Biochemist: The target is cytidine deaminase from Kitasatospora, possibly just one domain of it: MNGPTPAQGVVFDPNPAGTCPDETAARLVATAYETIRSRYVEGRRQIAAAGLAADGRVYVGVHLEAMVGCYSLCAERAALAQAAVYTDQPLVAMAAVRYPKPSEGGPARIVAPCGGCRELLSDHAPGLRVVVPREGRGLLVPLAELLPDKYVGTKWATTPANYHQ

The starting minibinder is: DDDEKYDAYAKELKAAFGGPADSERERAIRFYEFAYYARLFFGPDASDKVIDRALDKAYNGKLSEEEKAELRELLRDPEELERKLREAGR

Every structure and binding outcome here is a computational prediction, not a measurement.

The first design carries Tyr36→Trp and Leu85→Ser. Binder Tyr36 rests on target Pro107, and Leu85 on target Gly106 and Pro107. Would these mutations likely compromise the binder's hold?

Structural biologist: Yes, likely severely, and no reliable pose emerges. A bulkier ring and a small polar residue may fit that target loop poorly. The starting design remains the running best.

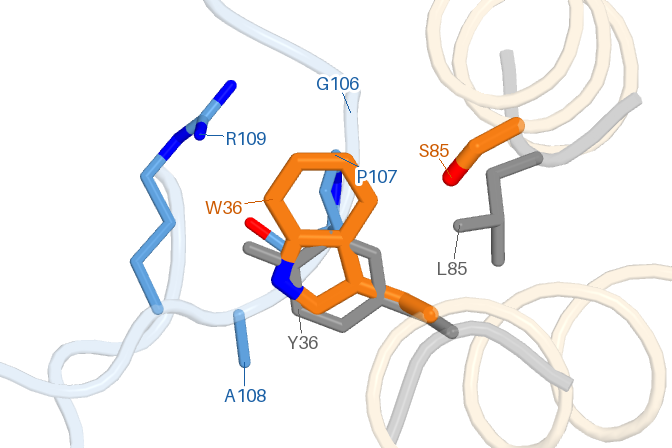
Tyr36→Trp and Leu85→Ser by target Gly106 and Pro107, with old side chains gray, new ones orange and target residues blue. Throughout, dashed lines are the polar contacts of just the one model drawn; the text goes by what most predictions agree on, which may be fewer bonds.

Biochemist: Binder Glu26 grazes target Arg37, and Leu40 lies against target Arg137. Are Glu26→Leu and Leu40→Ile beneficial, detrimental or neutral?

Structural biologist: Strongly detrimental in the prediction, with no trustworthy placement. Isoleucine branches nearer the backbone, which could spoil the packing, but either mutation may be responsible.

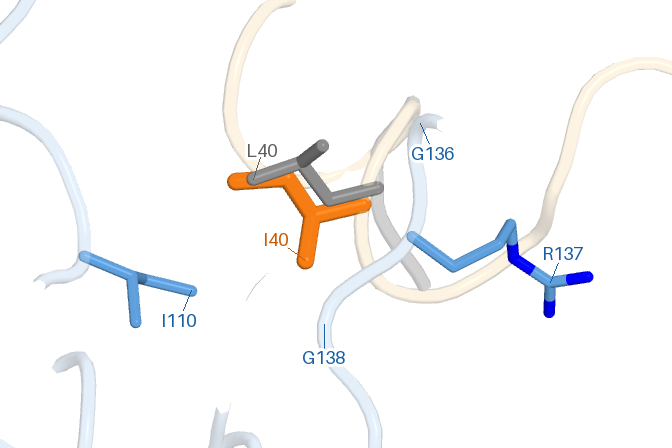
Leu40→Ile, overlaid on the earlier pose, near target Ile110 and Arg137.

Biochemist: Next come Glu12→Tyr, Leu40→Arg and Glu87→Ala. Binder Glu12 meets target Ala26 and Arg27, Leu40 meets target Arg137, and Glu87 has no steady partner. Does predicted binding go down?

Structural biologist: Yes, sharply, and the docking is uncertain. Removing an acid near one target arginine and adding a base near another may be unfavorable.

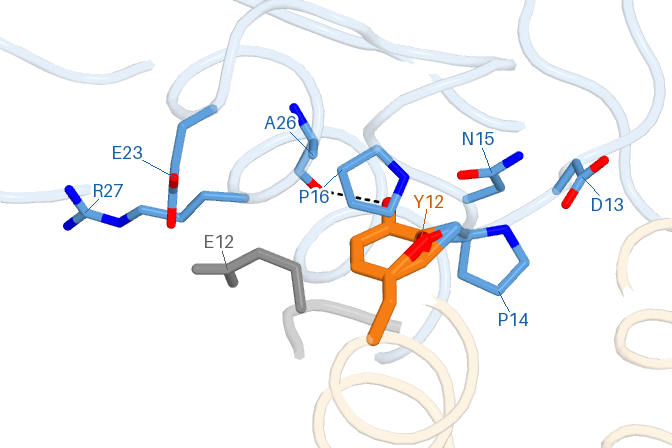
Glu12→Tyr with target Glu23, Ala26 and Arg27.

Biochemist: Judge Glu12→Tyr with Phe41→Leu. Besides Glu12's contacts, this involves Phe41's with target Ala25, Ala26, Val29 and Gly138. Does binding drop?

Structural biologist: Yes, it is predicted to drop, without a dependable pose. Leucine may underfill that nonpolar patch, though the tyrosine could also be responsible.

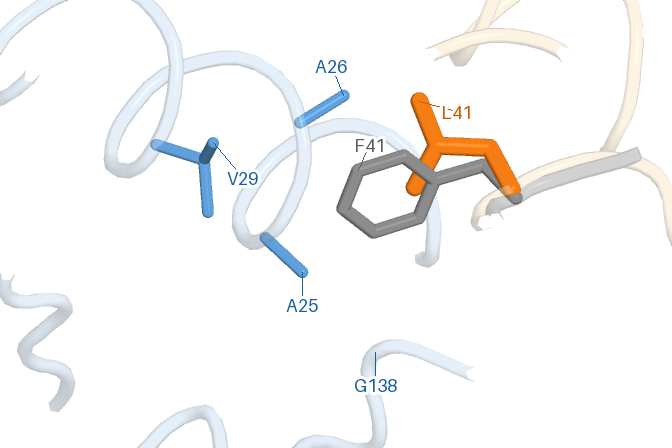
Phe41→Leu, overlaid on the earlier pose, by target Ala25, Ala26 and Val29.

Biochemist: Would Glu33→Lys, Phe42→Leu and Arg90→Lys likely weaken the hold? Binder Glu33 touches target Tyr33, and Phe42 nothing consistently. Arg90 lies on target Tyr99 and Pro100, hydrogen-bonding backbone to backbone with Gly106.

Structural biologist: Yes, probably greatly, and the binder finds no settled position. Charge reversal at 33 or losing arginine's flat tip might matter.

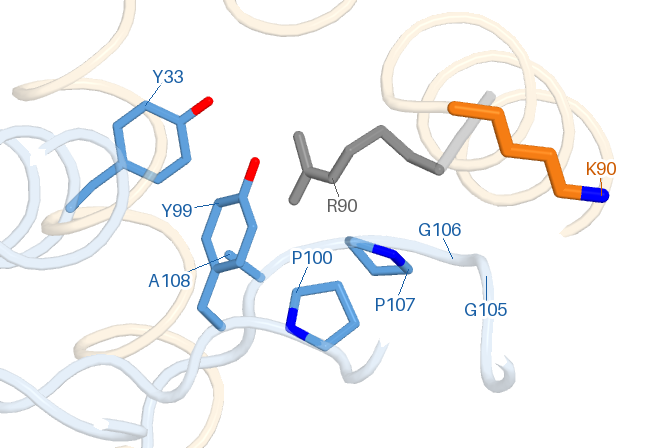
Arg90→Lys, overlaid on the earlier pose, near target Tyr99, Pro100 and Gly106.

Biochemist: How would you label Glu12→Met, Phe17→Tyr and Leu85→Met? The original residues contact target Ala26 and Arg27, Tyr33, and Gly106 and Pro107, respectively.

Structural biologist: Very detrimental, as modelled. Two of the mutations are conservative, so the fit may be exacting, but without a credible pose the cause stays open.

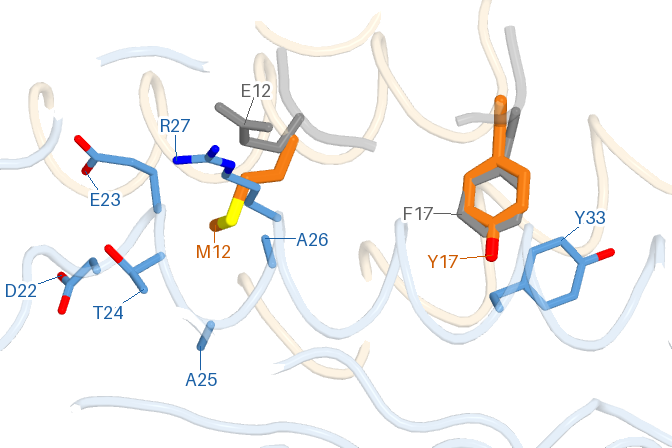
Glu12→Met and Phe17→Tyr, overlaid on the earlier pose, by target Ala26, Arg27 and Tyr33.

Biochemist: Binder Phe17 touches target Tyr33, Glu26 skims target Arg37, and Glu82 forms a salt bridge with target Arg109. After Phe17→Glu, Glu26→Asp and Glu82→Phe, does expected binding fall?

Structural biologist: Yes, steeply, leaving no clear arrangement. Giving up an aromatic contact and a charge pair together is a plausible cause.

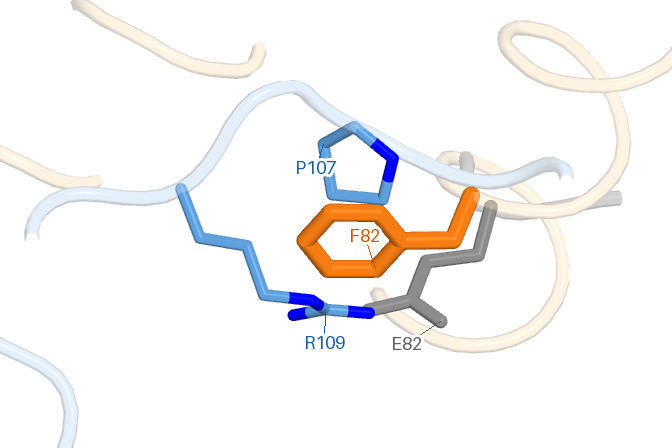
Glu82→Phe, overlaid on the earlier pose, by target Pro107 and Arg109.

Biochemist: Assess Glu12→Tyr, Ala38→Leu and Leu40→Glu. Binder Ala38 has no lasting contact, while Glu12 and Leu40 adjoin target Arg27 and Arg137, respectively. Does binding decline?

Structural biologist: Yes, predicted binding plunges, and the pose is unreliable. Neither charge has helped at 40, hinting that leucine's shape matters, though both came alongside Glu12→Tyr.

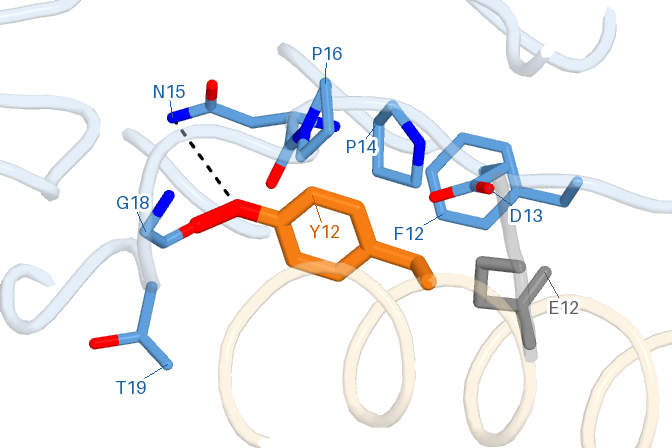
Glu12→Tyr with target Asp13, Pro14, Asn15 and Pro16.

Biochemist: Would Tyr9→Asn, Ala16→Arg and Leu85→His likely loosen the grip? These binder positions sit against target Asp22, Ala30 and the Gly106–Pro107 loop, respectively.

Structural biologist: Yes, likely by a lot, with no convincing complex. Arginine may crowd the target helix, while the other mutations may sacrifice packing.

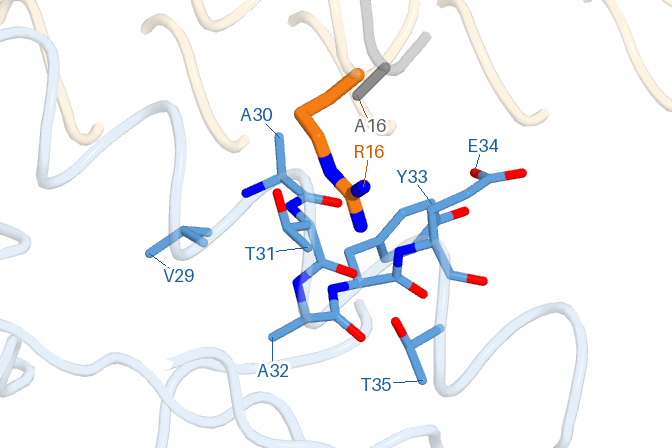
Ala16→Arg, overlaid on the earlier pose, by target Ala30, Tyr33 and Glu34.

Biochemist: Choose a label for Lys11→Arg, Tyr37→Phe and Val50→Ala. Only binder Tyr37 has steady contacts, nestling against target Val29, Ala108 and Ile110 and hydrogen-bonding to Ala108's backbone.

Structural biologist: Strongly beneficial in the prediction, making this the running best. Phe37 keeps the packing without the hydrogen bond, and binder Glu12 gains a salt bridge to target Arg27. That nonpolar site may prefer a ring without a hydroxyl. Arg11 and Ala50 have no steady contacts, but could still contribute.

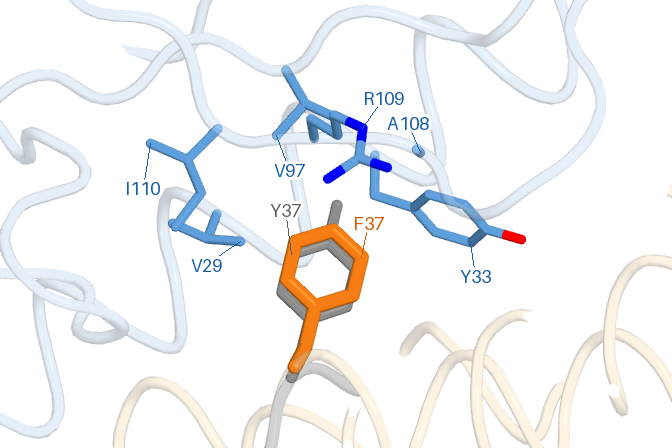
Tyr37→Phe among target Val29, Ala108 and Ile110.

Biochemist: On that background, take Tyr36→Arg and Leu85→Ile. Both original residues touch target Pro107, and Tyr36 hydrogen-bonds to target Arg109. Does predicted binding go down?

Structural biologist: Yes, far down, and the placement is doubtful. Target Arg109 might repel the new arginine, and isoleucine may fit the proline poorly.

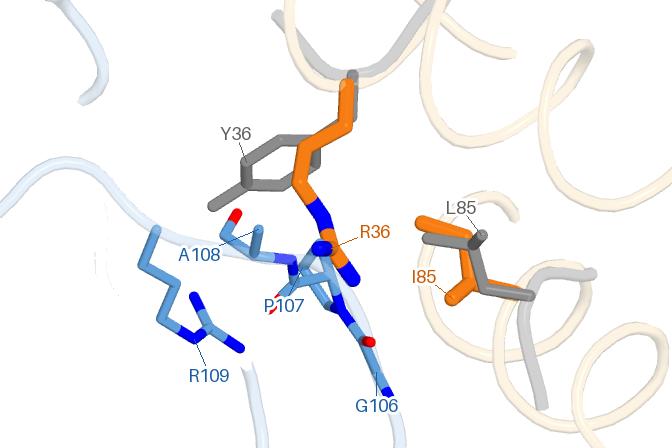
Tyr36→Arg and Leu85→Ile, overlaid on the earlier pose, by target Pro107 and Arg109.

Biochemist: Judge Phe17→Lys with Glu33→Gln. Both original residues lean on target Tyr33, and Glu33 hydrogen-bonds to it and to target Ala108's backbone. Does binding drop?

Structural biologist: Yes, it drops in the model, and the binder shifts. Lys17 merely brushes target Arg37. Gln33 touches target Tyr33, Pro107 and Ala108, keeping only the backbone hydrogen bond. Binder Arg30 gains a salt bridge to target Glu34, but Tyr9 loses target Asp22. Weaker anchoring around target Tyr33 may be the reason.

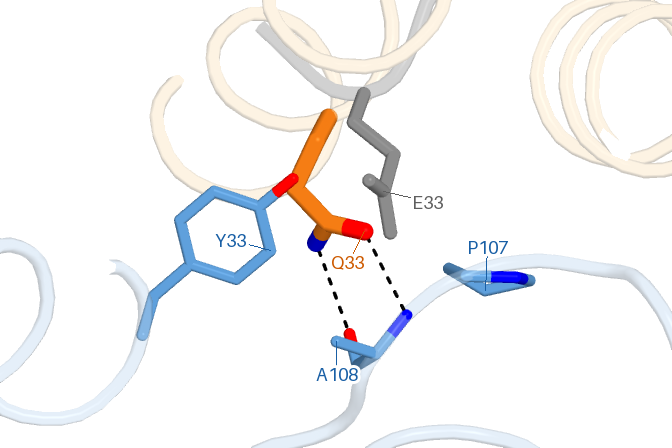
Glu33→Gln with target Tyr33, Pro107 and Ala108.

Biochemist: Neither binder Asp2, in a loop, nor Ala88, in helix 5, consistently touches the target. Would Asp2→Glu and Ala88→Leu likely compromise the hold?

Structural biologist: Unlikely; it would probably tighten, and this becomes the running best. Neither new residue makes steady contact. Binder Ala16's backbone gains a hydrogen bond to target Arg37, while Arg90 loses one to target Gly106. The contacts don't clearly explain the gain.

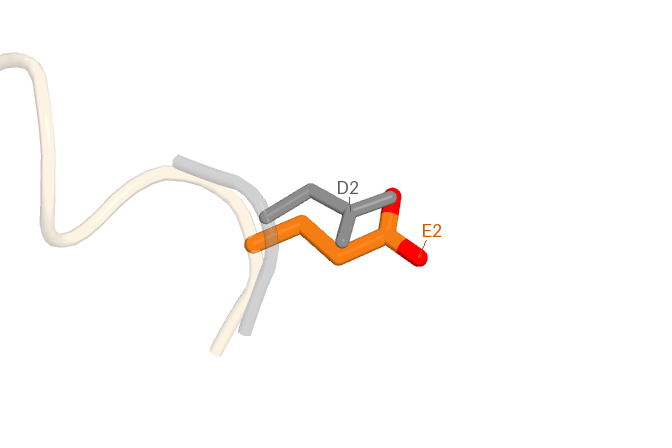
Asp2→Glu, with no target residue near enough to draw.

Biochemist: Which label fits Glu33→Ser with Phe41→Met? Binder Glu33 touches target Tyr33 and Pro107, hydrogen-bonding to Tyr33 and Ala108. Phe41 covers target Ala25, Ala26, Val29 and Gly138.

Structural biologist: Highly detrimental, as computed. Ser33 loses the hydrogen bond to target Tyr33, and Met41 no longer reaches target Val29. The binder moves, gaining some contacts but losing the salt bridge between its Arg11 and target Glu23. Glutamate's reach and phenylalanine's breadth may both matter.

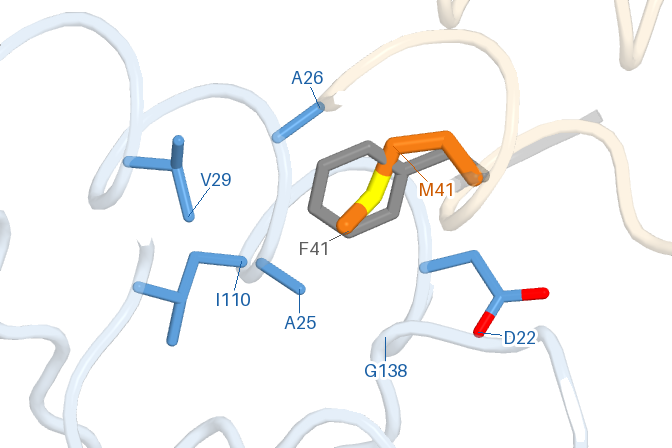
Phe41→Met by target Ala25, Ala26, Val29 and Gly138.

Biochemist: Binder Tyr36 and Glu82 both touch target Pro107 and engage target Arg109, through a hydrogen bond and a salt bridge, respectively. After Tyr36→Val and Glu82→Met, does expected binding fall?

Structural biologist: Yes, heavily, with no pose to trust. Neither replacement offers that arginine a polar partner, which may explain it.

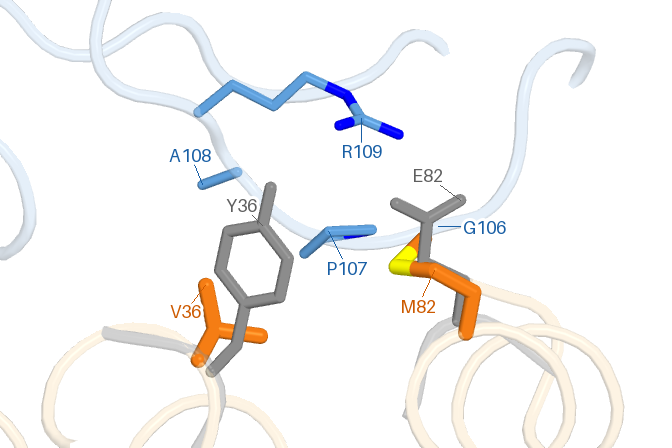
Glu82→Met and Tyr36→Val, overlaid on the earlier pose, by target Pro107 and Arg109.

Biochemist: Assess Leu85→Ala with Arg86→Met. Binder Leu85 contacts target Gly106 and Pro107; Arg86 contacts target Gly105 and Gly106, close to the like-charged Arg109. Does binding decline?

Structural biologist: Yes, the predicted decline is large and the docking unresolved. Lost packing on the loop may outweigh any relief of repulsion.

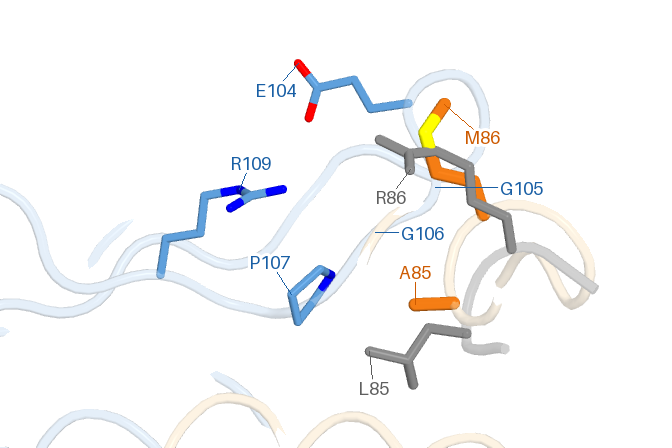
Arg86→Met and Leu85→Ala by target Gly105, Gly106, Pro107 and Arg109.

Biochemist: Would Ala15→Pro, Lys49→Glu and Leu75→Met likely weaken the hold? These binder residues, in helices 1, 3 and 4, have no steady target contacts.

Structural biologist: Unlikely; it would probably strengthen, giving a new running best. The replacements make no steady contacts either, and binder Phe41 loses its packing against target Gly138, so the interface offers no explanation.

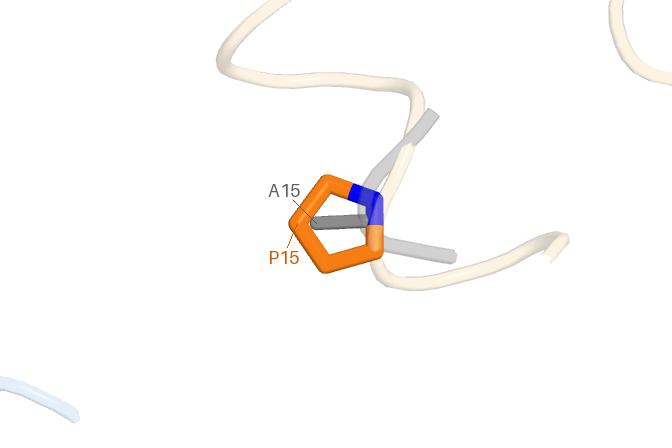
Ala15→Pro, with no target residue within drawing range.

Biochemist: Which design is best overall, and what does this target want?

Structural biologist: That last design, which is predicted to bind far better than the start, with a confidently modelled interface. It carries Asp2→Glu, Lys11→Arg, Ala15→Pro, Tyr37→Phe, Lys49→Glu, Val50→Ala, Leu75→Met and Ala88→Leu: DEDEKYDAYARELKPAFGGPADSERERAIRFYEFAYFARLFFGPDASDEAIDRALDKAYNGKLSEEEKAELRELMRDPEELERKLRELGR

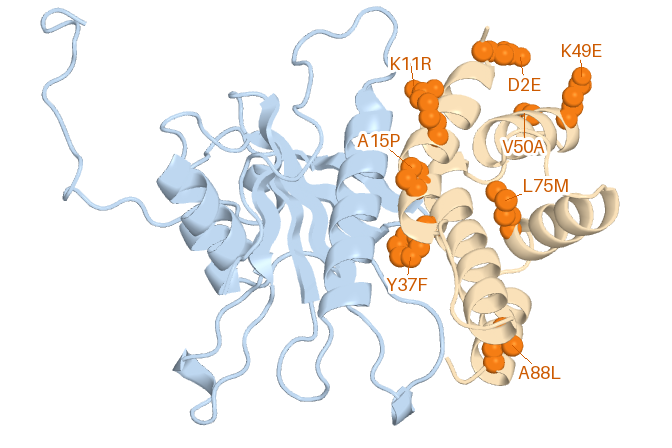
The final complex, with the target pale blue, the binder pale orange and side chains that differ from the start as orange spheres.

Structural biologist: The predictions favor a nonpolar center. Binder Phe37 sits on target Val29, Tyr33, Ala108 and Ile110, Phe41 on target Ala25, Ala26 and Val29, and Leu40 on target Ile110 and Arg137. Binder Phe17 and a small Ala16 flank target Tyr33, while Leu85 and Arg90 cover the target loop from Tyr99 to Pro107.

Around that center, they favor matched polar partners: binder Glu12 and Glu82 for target Arg27 and Arg109, and binder Arg11 for target Glu23. Binder Tyr9, Glu33 and Tyr36 hydrogen-bond to target Asp22, Tyr33 and Arg109, respectively.

They argue against shrinking Phe41, replacing Leu40 or Leu85, putting a charge at binder position 17, or removing those acids. Every design changed several residues at once, so these preferences remain inferences.